# Side-chain changes in a minibinder against an archaeal CYTH domain protein

Target, a CYTH domain-containing protein from Archaea: MALWDSLFRKNRQVPSKAHEFKWAAPEQRLTAPIDDAEKTIAALRREKAAFVSGGEFIDVIHAKEYGQGVFAYFIVRTEKKTQKESVLFDGYMIQENDRLGEEVVSSSTLMRDLEELGYRQSLAREVTEWRFTIGVLRAAVFEIEGFGKFLEVALPEAKTDKIRETQEAASKSLFKKLGLKQEDAVPTDAITLQLVTLLQQAEQAEAQPRQKRAPGEFKLGKG

Starting binder, 93 residues: EEEEEEIKEWEELLKEFIKEADDDEAKEMFKKFLKLFKEAKKKFKKEGKKPSPDDLIKEAIRIANEAGYKNFKTVIKMLAYFELLIRLRKRRR

Structure prediction before any mutation:
Amino acid sequence: MALWDSLFRKNRQVPSKAHEFKWAAPEQRLTAPIDDAEKTIAALRREKAAFVSGGEFIDVIHAKEYGQGVFAYFIVRTEKKTQKESVLFDGYMIQENDRLGEEVVSSSTLMRDLEELGYRQSLAREVTEWRFTIGVLRAAVFEIEGFGKFLEVALPEAKTDKIRETQEAASKSLFKKLGLKQEDAVPTDAITLQLVTLLQQAEQAEAQPRQKRAPGEFKLGKG
Amino acid sequence: EEEEEEIKEWEELLKEFIKEADDDEAKEMFKKFLKLFKEAKKKFKKEGKKPSPDDLIKEAIRIANEAGYKNFKTVIKMLAYFELLIRLRKRRR
């Protein structure tokens, strides 16, 4: 949060703090459907995965499509038990409890700024998630109401081919031990999968006689 | 024009990221995207069009996808983040 406060006080040199931004090369993410979250979690624990965090959330995704299936999105997340609201970008918390640095900024004000930049409320979901680390990998189990249950595995950036091969072997081994095939996973995160699925469903609906769409489905914000 | 100044600000942002990046891989990601951004500018100039910054970003992404370049997604995330920060700063008057 101190970064936000610093950036707000800068004149027109807001990007001068780029060297403080933790630059992470793209994480490879693999998302596969699963039958049973408890069974998958039990298997992860047998493989010595360490639990990191979890909870029940209501997520409202504000997305901007850059074409070619490329999205940027912000998540307005409400934890169901505490009613705490936060805003997430690429896994980073950029606002908590309507705070942005040392100034209080409501989520509605932030979302209005996003709307002016071309973001649209694109997806609302109820999700239960469990997050783990296992060796060099991160794993997450999701139950997404009305969409399905998934395992997401994140492979960190590999700076050498040898490291990449080691990480890919670890991922393949993990999928096998969980009774899954890595080749059945899609190479994206679960939110992007949902967004692409909604886009495909909207395209199919436009090509067919009009049908009632399921509640909670949104057309992605296109310019 | 106002859009021409905004395009210049985006180019300077990318150059700053290149200058401040901590490792060579990050530098190359920003350099490659800056090259694609400039390529998009040339295309619109040849077509006699005056693109917005958004038009240039979308075209750069299209070119990147045709070339099989995947790492631009991280660059887009960073640009999206800083676009918001610039917007928030402009609201303070």

The binder's third and fourth helices met a target surface that mixed aromatic and aliphatic residues (Trp23, Tyr66, Phe89, Leu117) with charged ones (Lys64, Asp90, Asp113, Glu116). All structures and binding effects here are presumably reasonable guesses from a prediction model, and none was measured.

## I61Y/F72N

Binder Ile61 rested against target Tyr66, while binder Phe72 had no steady partner. Judged against the starting design, I61Y/F72N diminished predicted binding. The model could not place this candidate reliably. Tyrosine may have crowded Tyr66, or losing phenylalanine may have unsettled the binder itself.

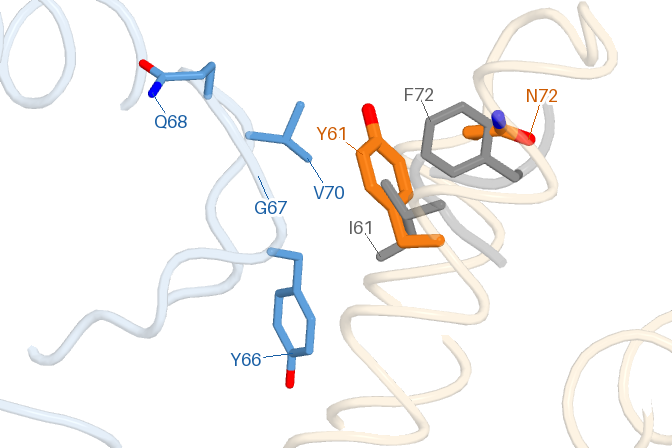
I61Y/F72N near target Tyr66 and Val70, with old side chains gray, new ones orange and target residues blue. Only one of the repeated predictions is pictured each time, with dashes for its possible hydrogen bonds; the description keeps to bonds found in a majority of the models.

## N71S/K73F

Binder Asn71, in a loop, made no lasting contact, and Lys73 only grazed target Val70. The model said N71S/K73F weakened the interface. No trustworthy pose emerged, and such sparse original contacts did not explain the loss.

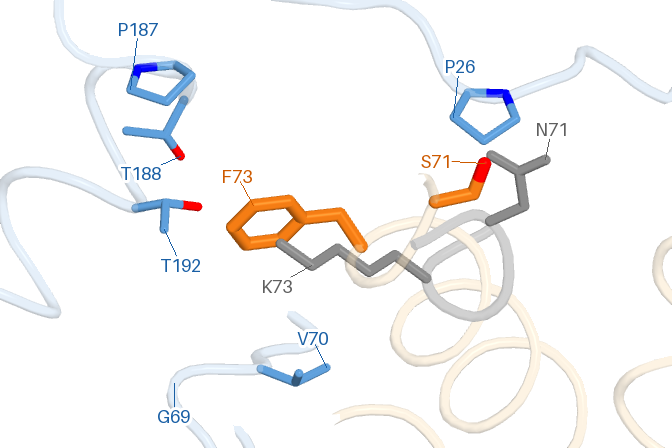
N71S/K73F laid onto the earlier pose, near target Pro26, Val70 and Thr188.

## I61W/K77L

Binder Ile61 touched target Tyr66, and binder Lys77 lay against target Phe89 while forming a salt bridge with Asp90. With I61W/K77L, predicted binding went down and the pose became uncertain. Leucine cannot form that bridge, and a large ring at 61 may again have fitted poorly.

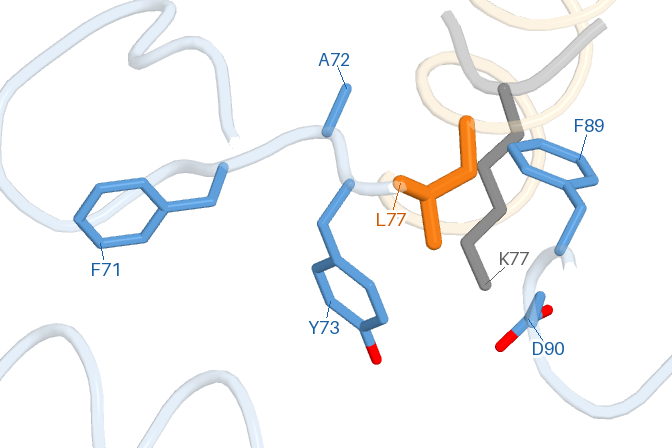
K77L near target Phe89 and Asp90.

## E16F/F72I

Neither Glu16 in the binder's first helix nor Phe72 in its fourth touched the target consistently. E16F/F72I conferred essentially no change in predicted binding. The new residues also lacked steady partners, and hydrophobic surface presumably earns little unless it is buried.

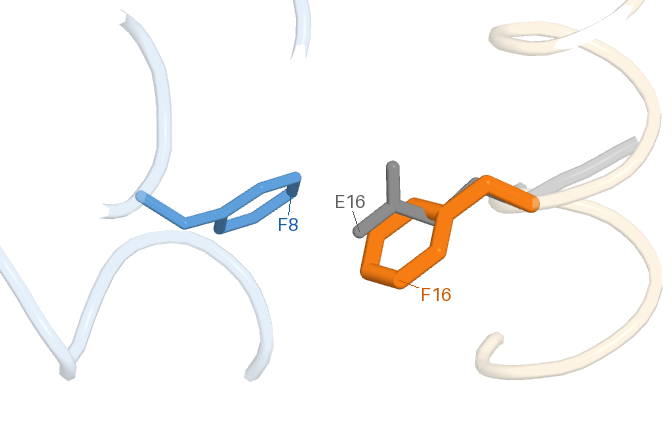
E16F near target Phe8, with the old binder laid onto the new pose.

## E16T/E83L

Binder Glu16 had no regular partner, whereas Glu83, in the fourth helix, bridged to target Lys64 and lay against Leu117. The model said E16T/E83L left the interface about as strong, so the starting design stayed. In a shifted pose, Thr16 met target Trp4 and Leu83 merely brushed Leu117. New packing on target Val70 and Leu7 may have offset the lost bridge.

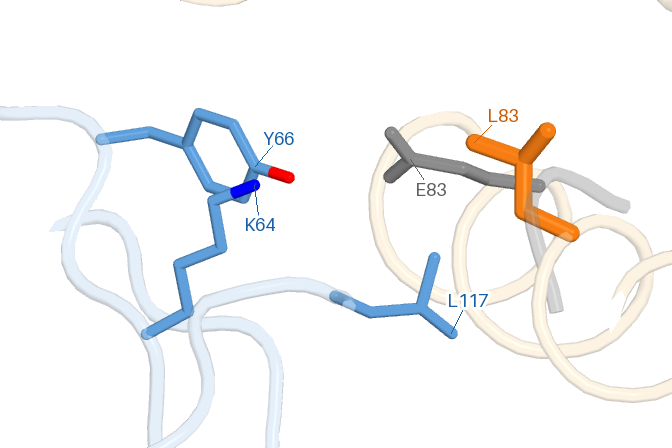
E83L near target Lys64, Tyr66 and Leu117.

## E25N/M78G

Binder Glu25 sat near the like charge of target Glu157, and binder Met78 leaned on target Trp23. With E25N/M78G, predicted binding fell, and the model found no dependable placement. Glycine removes a packing side chain and destabilizes helices, which may have outweighed any relief of repulsion.

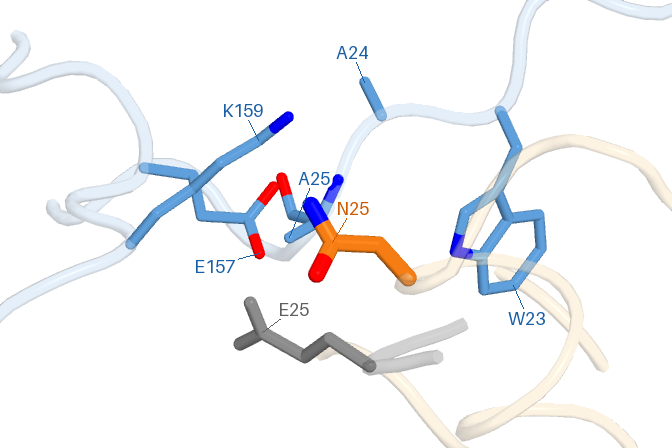
E25N laid onto the earlier pose, near target Glu157 and Lys159.

## F30Q/R89Y

Binder Phe30 contacted target Trp23, while binder Arg89 hydrogen-bonded to the backbone of target Leu7 and touched Asn11. Compared with the starting design, F30Q/R89Y reduced predicted binding. The pose was unreliable; losing either the aromatic packing or arginine's long reach could have been responsible.

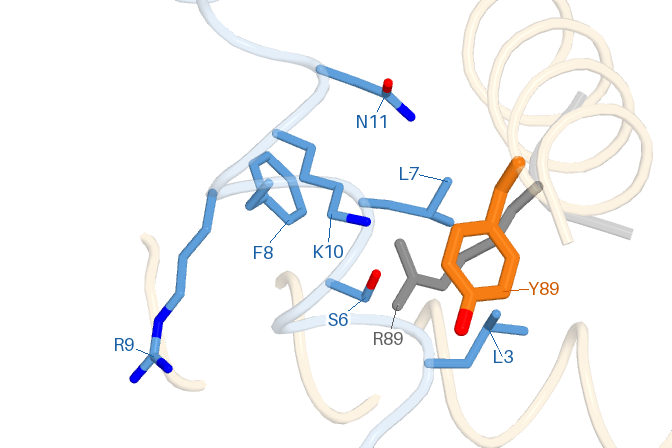
R89Y near target Leu7 and Asn11.

## L13I/K58S

Binder Leu13 had no stable target contact, and Lys58, in the third helix, lay along target Tyr66. The model said L13I/K58S left the interface about as strong. The pose moved, and neither new residue held a contact, suggesting that Lys58's packing was dispensable here.

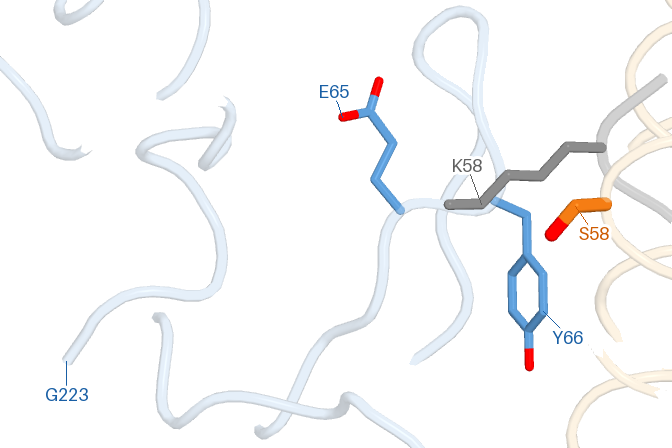
K58S near target Glu65 and Tyr66.

## M29Q/N65D

Binder Met29 sat against target Pro26, and binder Asn65 against target Gln68. With M29Q/N65D, predicted binding stayed roughly put, and the starting design was kept. Both contacts faded to a light touch, while binder Tyr81 reached target Ile94. The two positions probably contributed little.

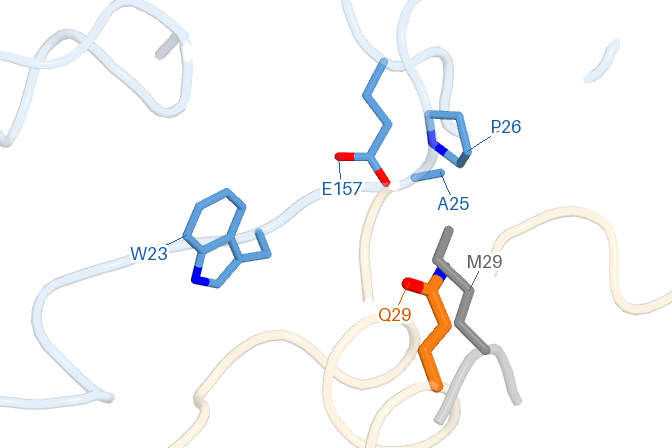
M29Q near target Trp23 and Pro26.

## Y81M/R87H

In the binder's fourth helix, Tyr81 touched target Phe21 and Phe89, while Arg87 formed salt bridges with target Asp113 and Glu116 and lay against Leu117. Judged against the starting design, Y81M/R87H greatly improved predicted binding, and it became the best design so far.

The binder repositioned, and Met81 nestled among target Leu7, Phe8, Phe74, Phe89 and Leu100. His87 hydrogen-bonded to both acids and kept the Leu117 contact, while binder Lys77 and Met78 reached target Trp4. Flexible, nonpolar methionine plausibly suited this hydrophobic cluster better than a rigid ring with a hydroxyl, although neither change was tried alone.

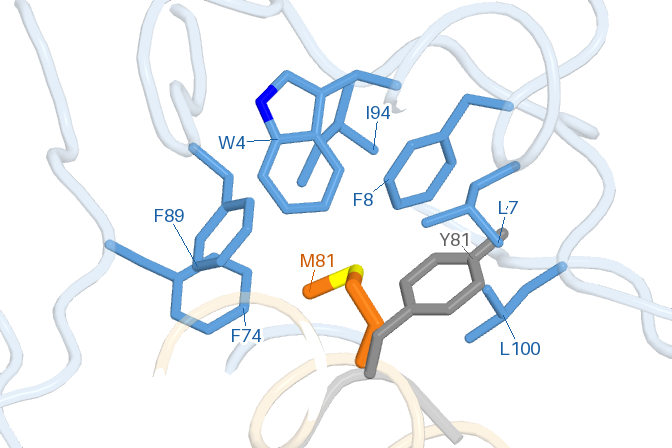
Y81M among target Leu7, Phe8, Phe74, Phe89 and Leu100.

## K58L/R91K

Binder Lys58 still lay along target Tyr66, and binder Arg91 hydrogen-bonded to target Thr109 and bridged to Asp113. The model said K58L/R91K severely weakened the interface. Leu58 touched target Gly67, and Lys91 paired with Asp113 and Glu116 but missed Thr109. The pose shifted, taking binder Met81 off target Leu100. Poorer seating may have outweighed the charge pairing.

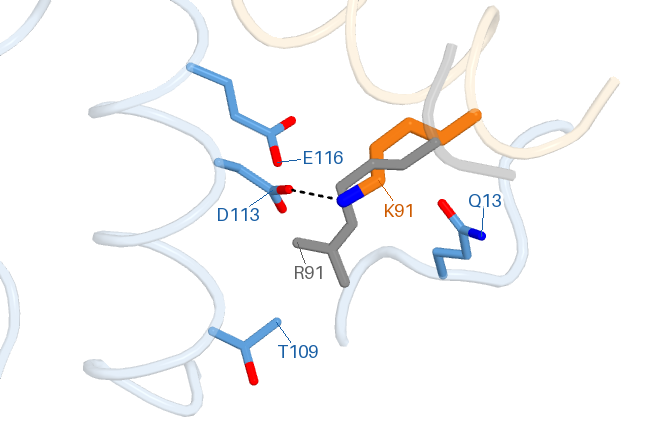
R91K near target Thr109, Asp113 and Glu116.

## K70R/H87Y

Binder Lys70, in a loop, sat near the like charge of target Arg164, and binder His87 hydrogen-bonded to target Asp113 and Glu116. With K70R/H87Y, predicted binding dropped sharply. Arg70 preserved the repulsion, while Tyr87 kept its packing but hydrogen-bonded only to Asp113. The larger ring may have fitted the acid pair less well and prompted the accompanying shift in pose.

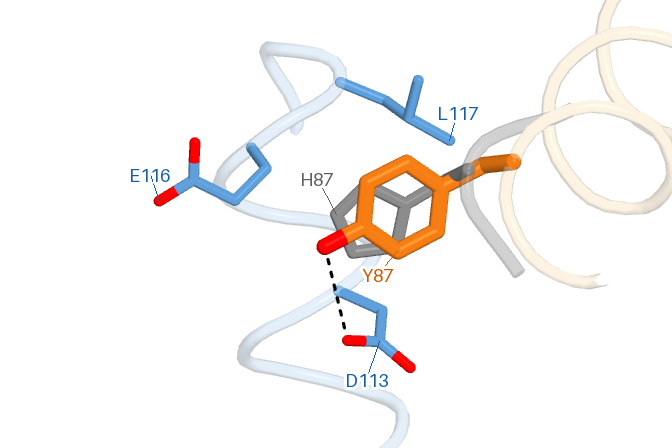
H87Y near target Asp113, Glu116 and Leu117.

## E83Q/L88R

Binder Glu83 bridged to target Lys64 and hydrogen-bonded to Tyr66, while binder Leu88 rested on target Glu103. Against the best design so far, E83Q/L88R diminished predicted binding. Gln83 kept a hydrogen bond to Lys64 but left Tyr66, and Arg88 turned to target Asp113. The pose moved, pulling binder Ile76 off target Val70 and Ala72. Either change could have caused this.

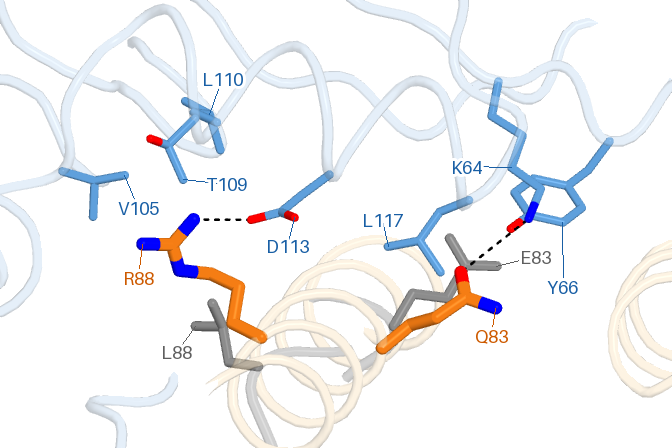
E83Q/L88R near target Lys64, Tyr66 and Asp113.

## N71Y/I76V

Binder Asn71 now hydrogen-bonded to target Glu157, and Ile76, early in the fourth helix, contacted target Tyr66, Val70 and Ala72. The model said N71Y/I76V strengthened the interface, making this the best design so far, with Y81M/R87H retained. Tyr71 lay against target Pro26 and Glu157, while Val76 kept Tyr66 and Val70. Aromatic rings pack well on proline, which may explain the gain, but the smaller valine could also have eased the fit.

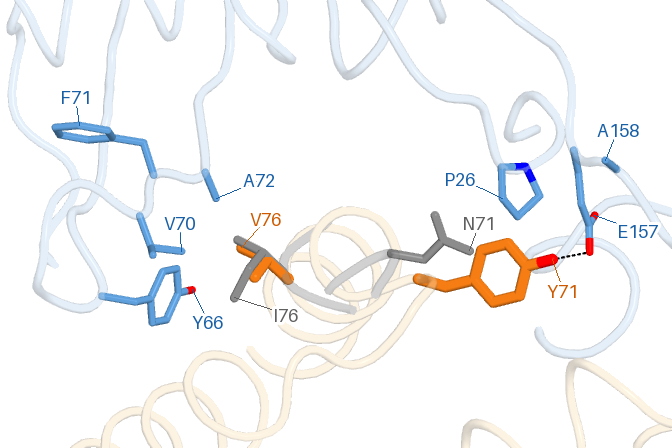
N71Y/I76V near target Pro26, Tyr66, Val70 and Glu157.

## K73R/L88R

Binder Lys73 hydrogen-bonded to target Thr188, and binder Leu88 rested on target Glu103. With K73R/L88R, predicted binding went down steeply. Arg73 only skimmed target Val70. Arg88 bridged to target Glu103 and Asp113 and bonded to the Leu100 backbone, but the pose shifted and binder His87 lost its hydrogen bond to Asp113. The new bonds may have come at the expense of better ones.

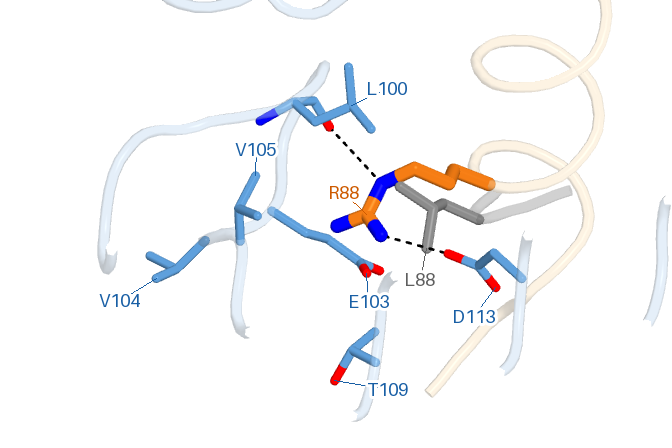
L88R near target Leu100, Glu103 and Asp113.

## A26V/L88R

Ala26, in the binder's second helix, had no steady partner, and Leu88 lay on target Glu103. Against the best design so far, A26V/L88R greatly diminished predicted binding. Val26 just reached target Ala24, and Arg88 again bridged to Glu103 and Asp113. As the binder moved, its His87 lost the bond to Asp113 and its Arg89 the bridge to target Glu102. Arg88 probably disturbed its neighbors.

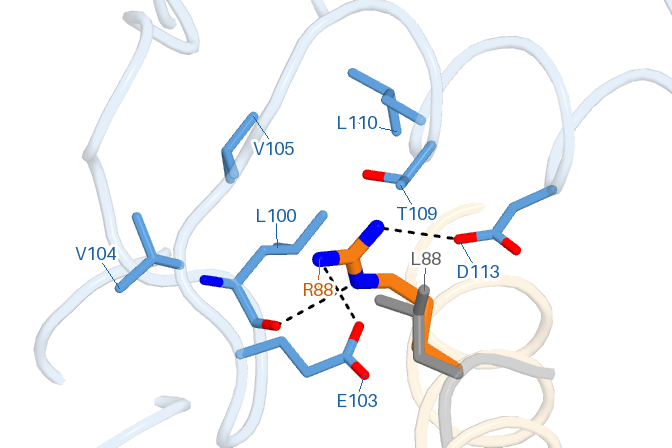
L88R near target Glu103, Leu110 and Asp113.

## E20Y/H87F

Binder Glu20 touched target Lys10, and binder His87 hydrogen-bonded to target Asp113 and Glu116. The model said E20Y/H87F weakened the interface substantially. In an altered pose, Tyr20 found no lasting partner, and Phe87 kept histidine's packing without its hydrogen bonds. Covering carboxylates with a nonpolar ring is usually costly, though the change at 20 may have contributed.

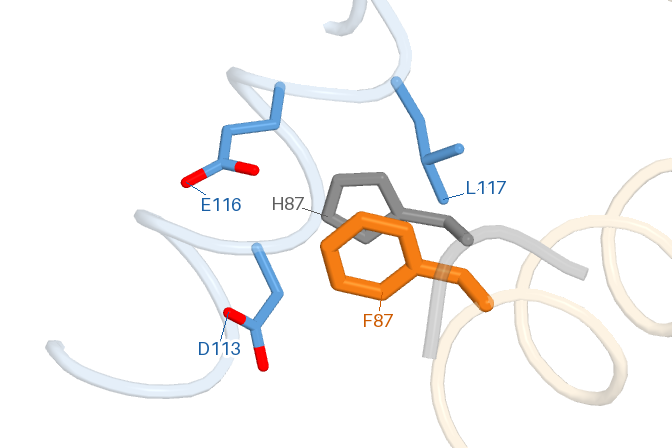
H87F near target Asp113, Glu116 and Leu117.

## D22E/L88R

Asp22, in a binder loop, had no consistent contact, and binder Leu88 sat on target Glu103. With D22E/L88R, predicted binding fell a long way. Glu22 stayed free, while Arg88 touched target Phe8 and bridged to Asp113. The binder shifted, and its Leu84 and Leu85 left target Leu100. Every candidate carrying Arg88 had moved and fared worse, so the arginine was the likely cause, though it was never tried alone.

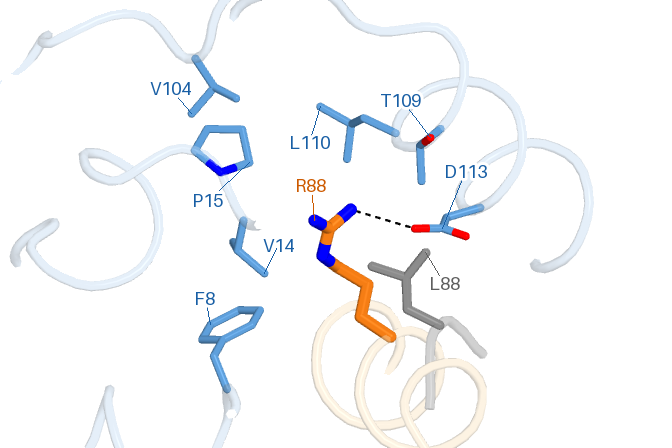
L88R near target Phe8 and Asp113.

## The best design and what this target wants

The best design overall carried N71Y/I76V/Y81M/R87H. Its modelled interface was confident, and its predicted binding was far better than at the start.

Final binder: EEEEEEIKEWEELLKEFIKEADDDEAKEMFKKFLKLFKEAKKKFKKEGKKPSPDDLIKEAIRIANEAGYKYFKTVVKMLAMFELLIHLRKRRR

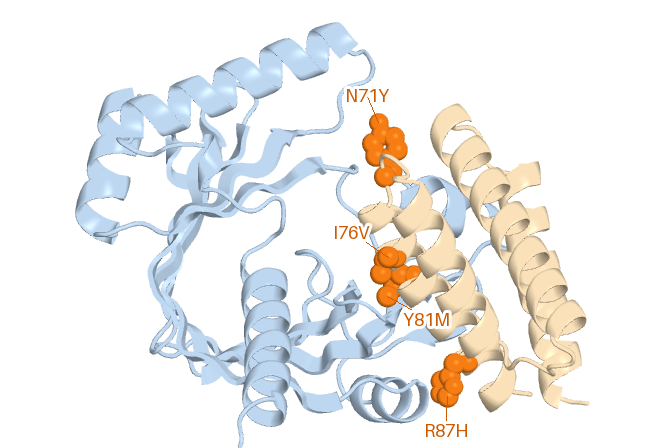
The final complex, with the target pale blue, the binder pale orange and side chains that differ from the start as orange spheres.

The predictions favored an interface carried mainly by the binder's fourth helix, with a flexible nonpolar side chain at 81 and leucines at 84 and 85. In the final model, Met81 met target Trp4, Phe21, Phe74 and Phe89, and both leucines touched target Leu100. Binder Ile57, Ile61 and Val76 gave target Tyr66 aliphatic partners, and the ring of binder Tyr71 covered target Pro26.

Around this packing, the predictions favored a compact hydrogen-bonding residue at 87, with histidine engaging both target Asp113 and Glu116. They also favored keeping binder Lys73 for target Thr188, Lys77 for Asp90, Arg91 for the acid pair and Leu88 against Glu103. Binder Asp54 and Glu83 paired with target Lys64, although leucine at 83 had been tolerated in the starting design.

The predictions argued most consistently against arginine at 88, despite its salt bridges. They also disfavored tyrosine or phenylalanine at 87, large rings at 61 and glycine at 78. Because the changes came in pairs, each of these preferences remains an inference.